The target was an anti-sigma factor antagonist from Micromonospora. Its site comprised a helix bearing acidic residues and alanines, an adjacent strand and nearby loops.

Target sequence: MHTKPGQLLSTSVADLRITLTNIGGHLLRVSVAGEVDFATSDELRAALDAVLADLTGTPVEVDLAEVPFLDSSGVHALLDAYAGAADRDCRLVVANAQPVVRRVLEITGVLALLGLAPAGR

The starting binder was a nanobody: QVQLQESGGGLEQPGGSLRLSCATSGVSGPILSIGWYRQAPGKQRELVATFRRRRGAYYADFVEGRFTISRDNAKNTVYLQMNGLRPEDTAVYYCHALIFDAEDGEIRSYWGQGTQVTVSS

The two are predicted to dock like this:
């Protein structure tokens, strides 16, 4: 018996789609698709933590273009990643946030902390 | 095809012990995290313990030192030693892994079928 959940109501887990792209050897892009909330934020944390564990000095860009919703658990996941990046001398930035998500990141101070100038929408 | 097979669940008395096993197969890329979640009736699935690549083990606060995650890489198996069991530990326990697929650059979430742990009151 093999499980490919697509899980039913009893498991209620929404998955993120996370893709890694190496941009010319000088930037690692982590593209995130889906809603980032309490059900999915651990996946984002684990993915970013794993990415950063293998890096020294390489900038990391978290591309939020396909994230239509992000709540406080998502903010905490990004803040944890920021702390992990600092430990490895890696700059971590966020990019392409949709207007609703960008507002959350502005209100919580994430954009100011990470130092990324807002990308055009 | 990635497969996660849990075993070791069962019925225990308060204060008792169980050891859960999760055997992995079909893995062709790096495992970024692997560990255990649980879901009690009427509750959302929650993290119990997980290994994160190069970072070590993480435990939820409610574990309070009672559970220990470990692994045997030669057997491709992750264990959860559960001691000091309480009625509130009653849940279905799921093995979960995040695995990087180098062919398409995606990080994918995989879930086992779950194993029932019941602690009588």
């Amino acid at each position: 018996m093999h499980t490919k959940p697509g899980q039913l109501l009893s498991t209620s887990v929404a998955d993120l789609r996370i893709t890694l792209t190496n941009i010319g050897g000088h930037l690692l892009r982590v593209s995130v698709a889906g809603e980032v909330d309490f059900a999915t934020s651990d996946e984002l944390r684990a993915a970013l933590d794993a990415v950063l564990a293998d890096l020294t000095g390489t900038p990391v860009e978290v591309d939020l273009a396909e994230v239509p919703f992000l709540d406080s658990s998502g903010v905490h996941a990004l803040l944890d990643a920021y702390a992990g990046a600092a430990d490895r001398d890696c700059r971590l930035v966020v990019a392409n946030a949709q207007p609703v998500v960008r507002r959350v990141l502005e209100i919580t101070g994430v954009l100011a902390l990470l130092g990324l100038a807002p990308a055009g929408r | 095809q990635v497969q996660l097979q849990e075993s070791g669940g069962g019925l225990e008395q308060p204060g008792g012990s169980l050891r859960l096993s999760c055997a992995t197969s079909g893995v062709s890329g790096p495992i970024l995290s692997i560990g255990w979640y649980r879901q009690a009736p009427g509750k959302q699935r929650e993290l119990v313990a997980t290994f994160r690549r190069r970072r070590g083990a993480y435990y939820a606060d409610f574990v309070e030192g009672r559970f220990t995650i470990s692994r045997d890489n030669a057997k491709n198996t992750v264990y959860l030693q559960m001691n000091g069991l309480r009625p509130e530990d009653t849940a279905v326990y799921y093995c979960h892994a995040l695995i990087f697929d180098a062919e398409d650059g995606e990080i994918r979430s995989y879930w086992g079928q779950g194993t029932q742990v019941t602690v009588s009151s």

Residues are numbered sequentially along each chain, without an antibody numbering scheme. Nothing was measured, and all structures and outcomes were computed predictions.

The first variant, R53L/E106Y, replaced binder residues that formed salt bridges with target Asp54 and Arg17, respectively. Predicted affinity turned out far lower than the starting design's. No reliable complex emerged, possibly because neutral side chains could not preserve either charge pair.

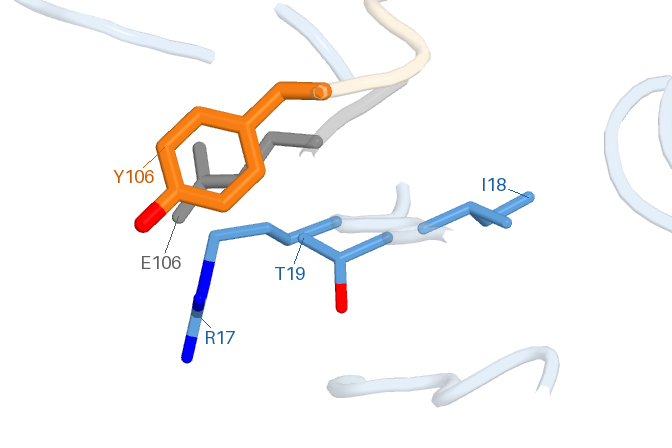
E106Y is shown with the old side chain in gray, the new one in orange, and target Arg17, Ile18 and Thr19 in blue. Each close-up shows one of several predicted models, with close polar atoms joined by dashes; the text goes by what most predictions agree on, which may be fewer bonds.

R55E/E106R reversed the charges of binder Arg55, paired with target Asp49 near Arg88, and binder Glu106, paired with target Arg17. The prediction was roughly affinity-neutral, and the starting design remained the running best. In a shifted pose, Glu55 paired with target Arg88 while Arg106 faced target Arg17, so attraction and repulsion may have offset each other.

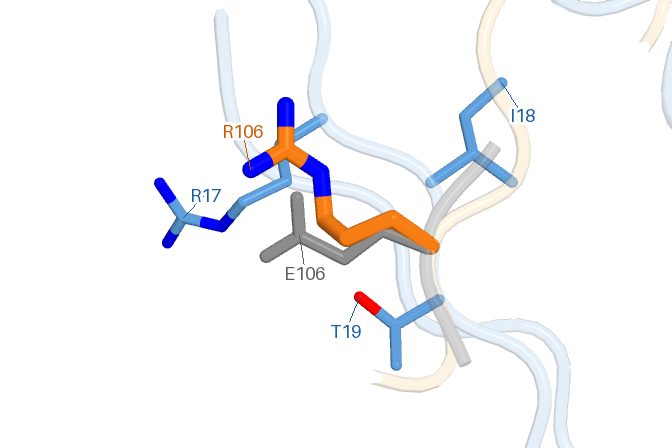
E106R is shown beside target Arg17, Ile18 and Thr19.

L98I/G105D altered CDR3, where Leu98 lay against target Glu43 and Gly105 shared a backbone hydrogen bond with target Leu20. Per the model, the pair probably impaired recognition severely. The binder could not be placed with confidence, leaving isoleucine's branching and the added charge as possible causes.

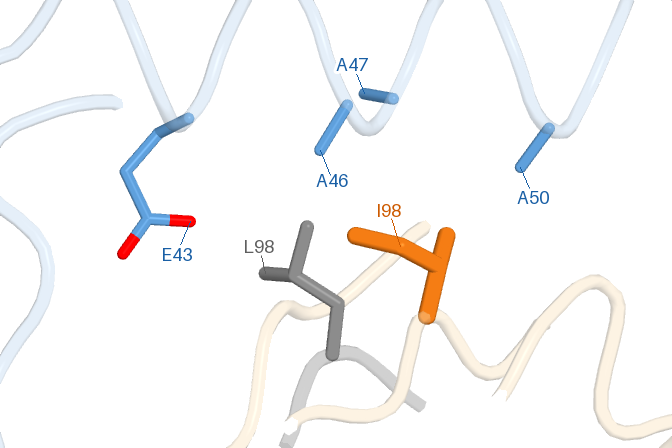
L98I is shown with target Glu43, Ala46, Ala47 and Ala50.

R52F/I107F replaced binder Arg52, which touched target Ala46, and binder Ile107, which nestled among target Ile18, Leu20 and Ala47. Predicted binding was down against the running best. The pose was uncertain, though an aromatic ring may have fitted poorly in isoleucine's place.

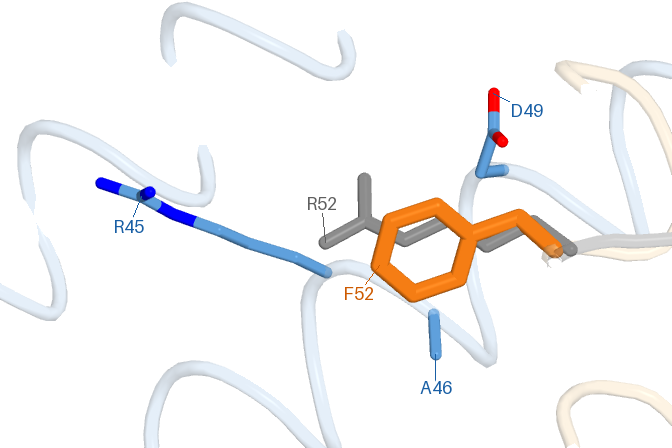
R52F is laid onto the earlier pose beside target Arg45, Ala46 and Asp49.

R55K/L98K put lysines at the binder positions contacting target Asp49 and Glu43, respectively. The variant was predicted to bind far worse and had no dependable pose. Although acid lay nearby, the cost of partly burying a charge at position 98 may have outweighed any attraction.

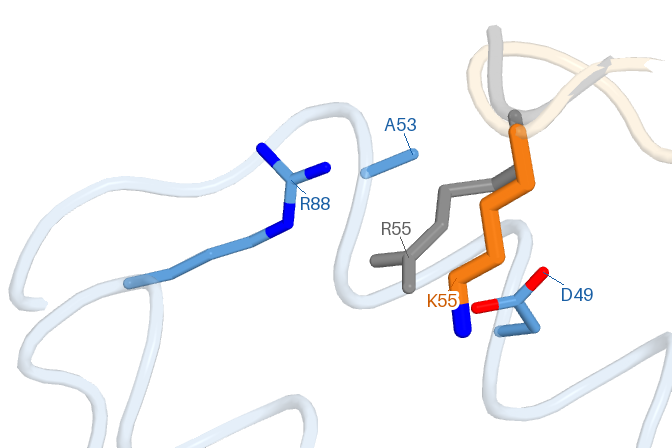
R55K is laid onto the earlier pose beside target Asp49, Ala53 and Arg88.

I34L/R54E changed Ile34 in CDR1, which had no lasting target contact, and Arg54 in CDR2, which touched target Ala53 and paired with target Asp54. The result was a tighter predicted binder and became the running best. Glu54 still touched Ala53 but now faced a like charge, while the pose shifted and binder Trp111 gained a hydrogen bond to target Asp15. Repositioning may have outweighed the local repulsion.

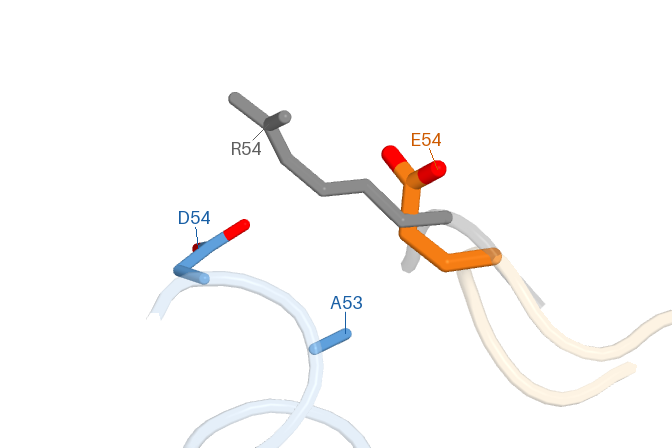
R54E is shown beside target Ala53 and Asp54.

S33A removed the hydroxyl from a CDR1 residue that only grazed target Ala46. Computed affinity came out higher, and the change was kept. Ala33 made the same marginal contact, and binder Arg53 lost its salt bridge to target Asp54, so the contacts did not explain the gain.

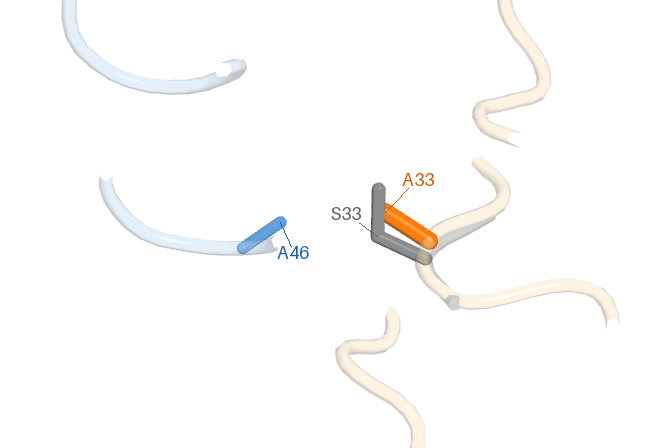
S33A is shown beside target Ala46.

P30I/R52H changed binder Pro30, which made no regular contact, and binder Arg52, which by now paired with target Asp42 and Asp49 while lying against target Arg45. The prediction was strongly affinity-reducing. No trustworthy pose remained to distinguish lost salt bridges from an altered CDR1 shape.

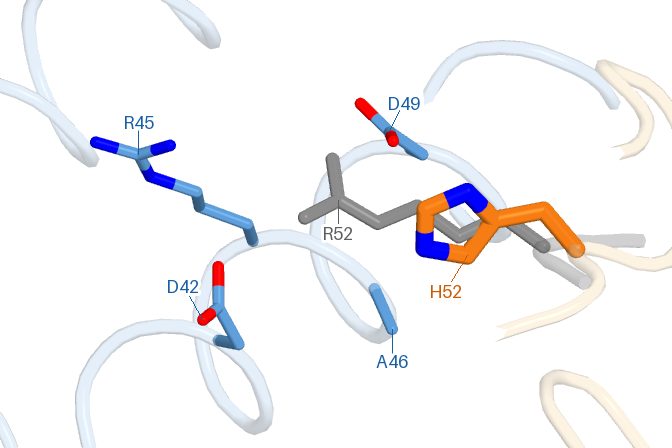
R52H is laid onto the earlier pose beside target Asp42, Arg45, Ala46 and Asp49.

L98V/S109N/Y110F changed CDR3, where Leu98 covered target Glu43, Ala46 and Ala47. Binder Ser109 touched target Asp15 and hydrogen-bonded to Glu43, while binder Tyr110 had no steady partner. The model indicated that recognition was probably impaired. The pose moved, with Val98 against target Ala46 and Ala50 and Asn109 bonded to the Glu43 backbone. Lost framework packing against target Phe38 and Asp42 may have contributed.

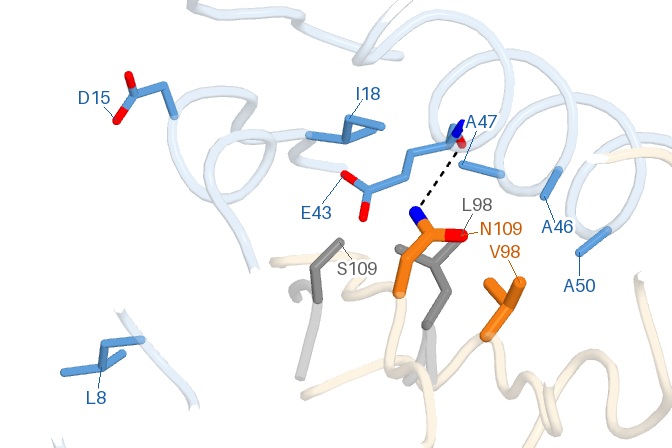
L98V and S109N are shown with target residues including Asp15, Glu43, Ala46, Ala47 and Ala50.

R52H alone replaced the binder arginine that bridged target Asp42 and Asp49. Modelled binding fell far below the running best, and the binder's placement became unreliable. In this background, a shorter, mostly neutral histidine apparently could not stand in for arginine.

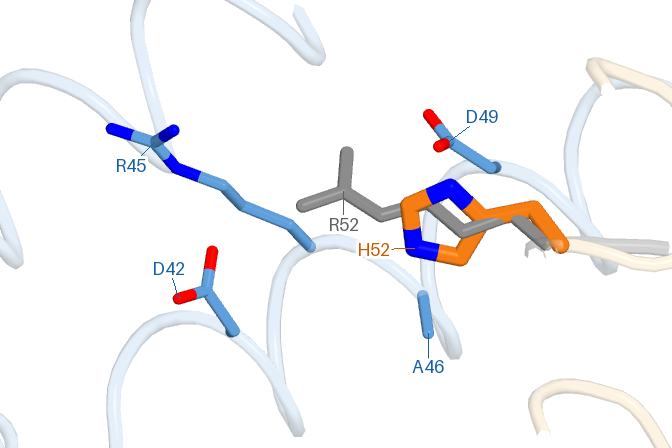
R52H is overlaid on the earlier pose with target Asp42, Arg45, Ala46 and Asp49.

Y58V/G105Q changed Tyr58 in CDR2, which lacked a stable contact, and binder Gly105, whose backbone bonded to target Leu20. The variant was predicted to bind better and was carried forward. Gln105 kept that bond, binder Arg53 regained its salt bridge to target Asp54, and binder Arg52 and Arg55 no longer sat close to like charges. Improved electrostatics may have helped, though neither change could be credited alone.

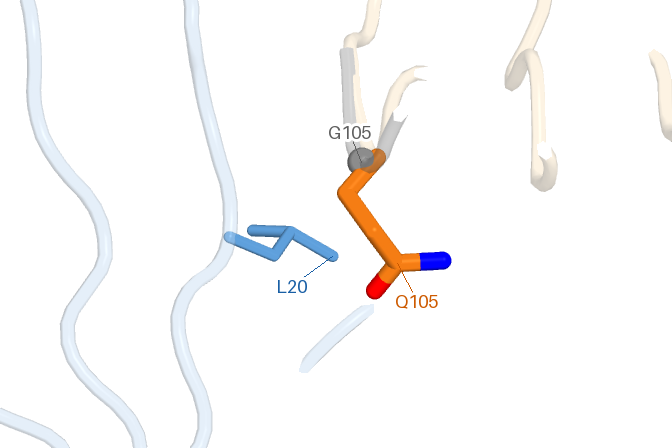
G105Q is shown beside target Leu20.

L32H/Q105L replaced binder Leu32, which rested on target Ala50, and binder Gln105, the backbone partner of target Leu20. The resulting binder was predicted to be looser than the running best. Both contacts persisted, but framework Gln44 lost its hydrogen bond to target Asp37. Polar histidine may also have suited the alanine surface less well.

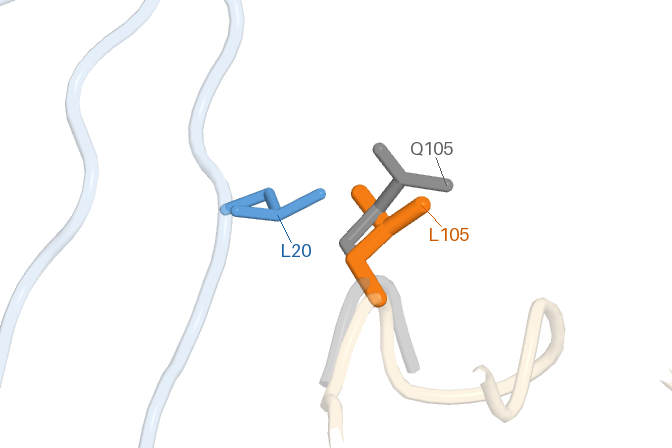
Q105L is shown beside target Leu20.

A102P placed proline at a CDR3 position with no sustained target contact. Predicted affinity was essentially unchanged, and the change was not kept. Proline also stayed clear of the target, and the loop seemed to tolerate its rigidity.

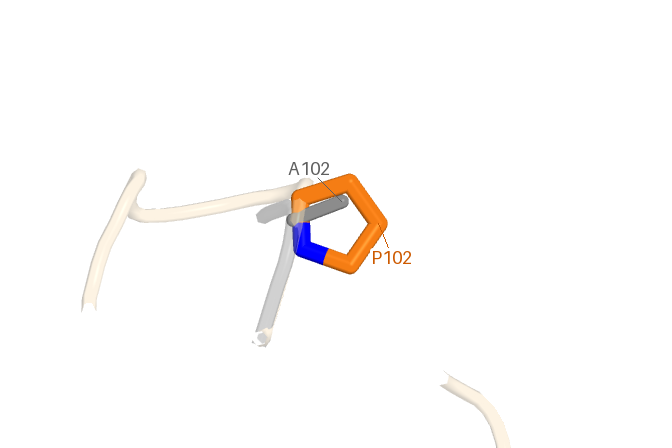
A102P is shown with no target residue close enough to draw.

S109D replaced the binder serine that touched target Asp15 and hydrogen-bonded to target Glu43. The change was computed to be strongly affinity-reducing. No convincing complex formed, plausibly because the new carboxylate was repelled by both acids.

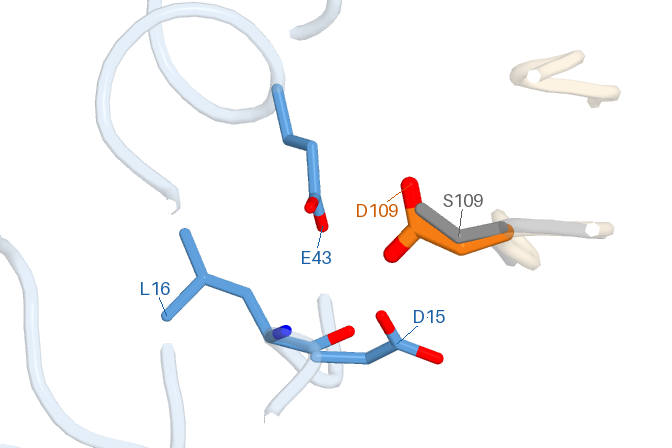
S109D is laid onto the earlier pose beside target Asp15, Leu16 and Glu43.

R55Y/I107T changed binder Arg55, paired with target Asp49, and binder Ile107, seated against target Ile18, Leu20 and Ala47. According to the model, recognition probably suffered greatly. The pose was unresolved, and losing the salt bridge, the hydrophobic packing or both could have been responsible.

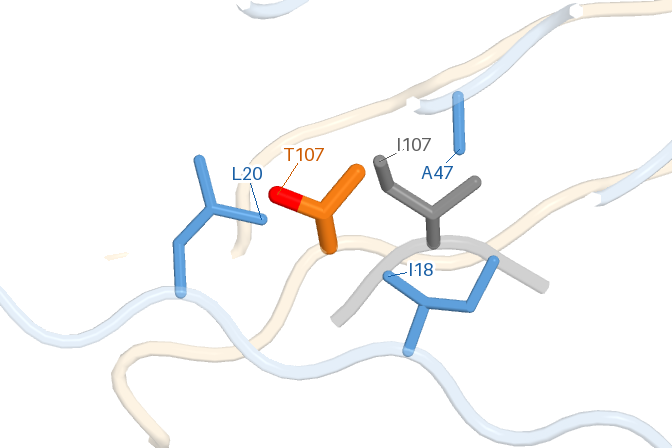
I107T is shown with target Ile18, Leu20 and Ala47.

D101N/A102P altered neighboring CDR3 residues that did not consistently reach the target. Predicted binding was about flat, so the running best stood. Neither new residue engaged the target, and the shifted pose traded contacts elsewhere, apparently with little net effect.

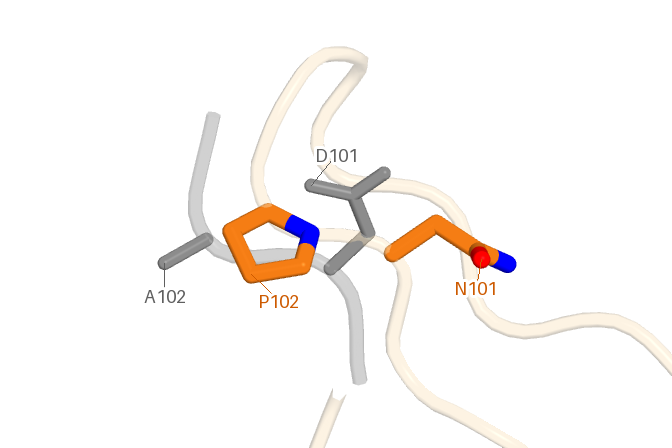
D101N and A102P are shown with no target residue close enough to draw.

S28T/R52H/F100L changed binder Ser28, which had no steady contact, Arg52, which bridged target Asp42 and Asp49, and binder Phe100, which leaned on target Leu20. The variant was predicted to bind better and became the running best. His52 hydrogen-bonded to target Asp42 and lay against target Arg45 and Ala46, while Leu100 only brushed Leu20. Binder Arg53 and Arg55 gained packing on the helix. Since R52H alone had fared badly, its effect appeared to depend on the accompanying changes, the intervening Y58V/G105Q, or both.

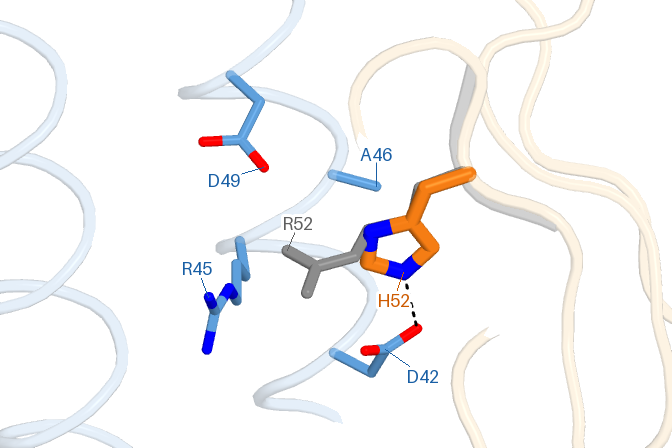
R52H is shown with target Asp42, Arg45, Ala46 and Asp49.

The best design overall carried S28T/S33A/I34L/R52H/R54E/Y58V/F100L/G105Q. It had a confidently modelled interface and was predicted to bind far better than the start.

Final sequence: QVQLQESGGGLEQPGGSLRLSCATSGVTGPILALGWYRQAPGKQRELVATFHRERGAVYADFVEGRFTISRDNAKNTVYLQMNGLRPEDTAVYYCHALILDAEDQEIRSYWGQGTQVTVSS

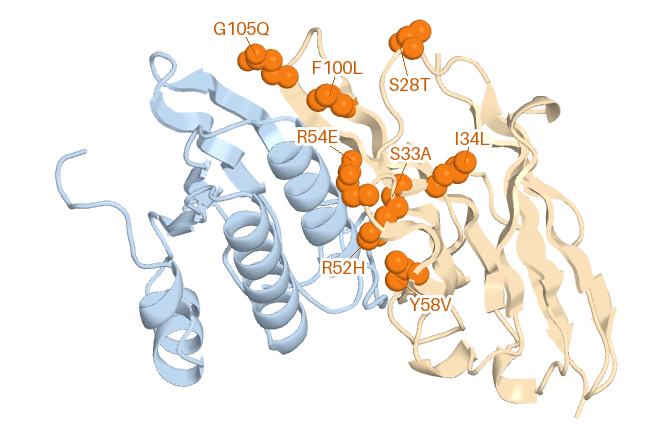
The final complex is shown with the target in pale blue, the binder in pale orange and the changed side chains as orange spheres.

Taken together, the predictions favored a binder that engaged both strand and helix. The backbones of binder residues 105 and 107 bonded to target Leu20 and Ile18, while the binder's aliphatic Ile107, Leu98 and Leu32 covered those residues and the helix alanines. Around this core, the target's acids were met by positive charges or hydrogen-bond donors: binder Arg53 at target Asp54, Arg55 at Asp49, and the small, neutral Ser109 at Glu43. Position 52 supplied a partner for target Asp42, either arginine or, in a suitable background, histidine. The framework extended the interface, with its Gln44 bonding to target Asp37 and its Arg45 and Trp111 meeting target Asp15.

The clearest thing to avoid was aspartate at binder position 109. The predictions also disfavored every variant that replaced binder Leu32, Leu98 or Ile107, although each included other changes. Nor did they reward positive charge indiscriminately on this acidic surface, since the variant with lysine at 98 fared poorly and the one with glutamate at 54 advanced.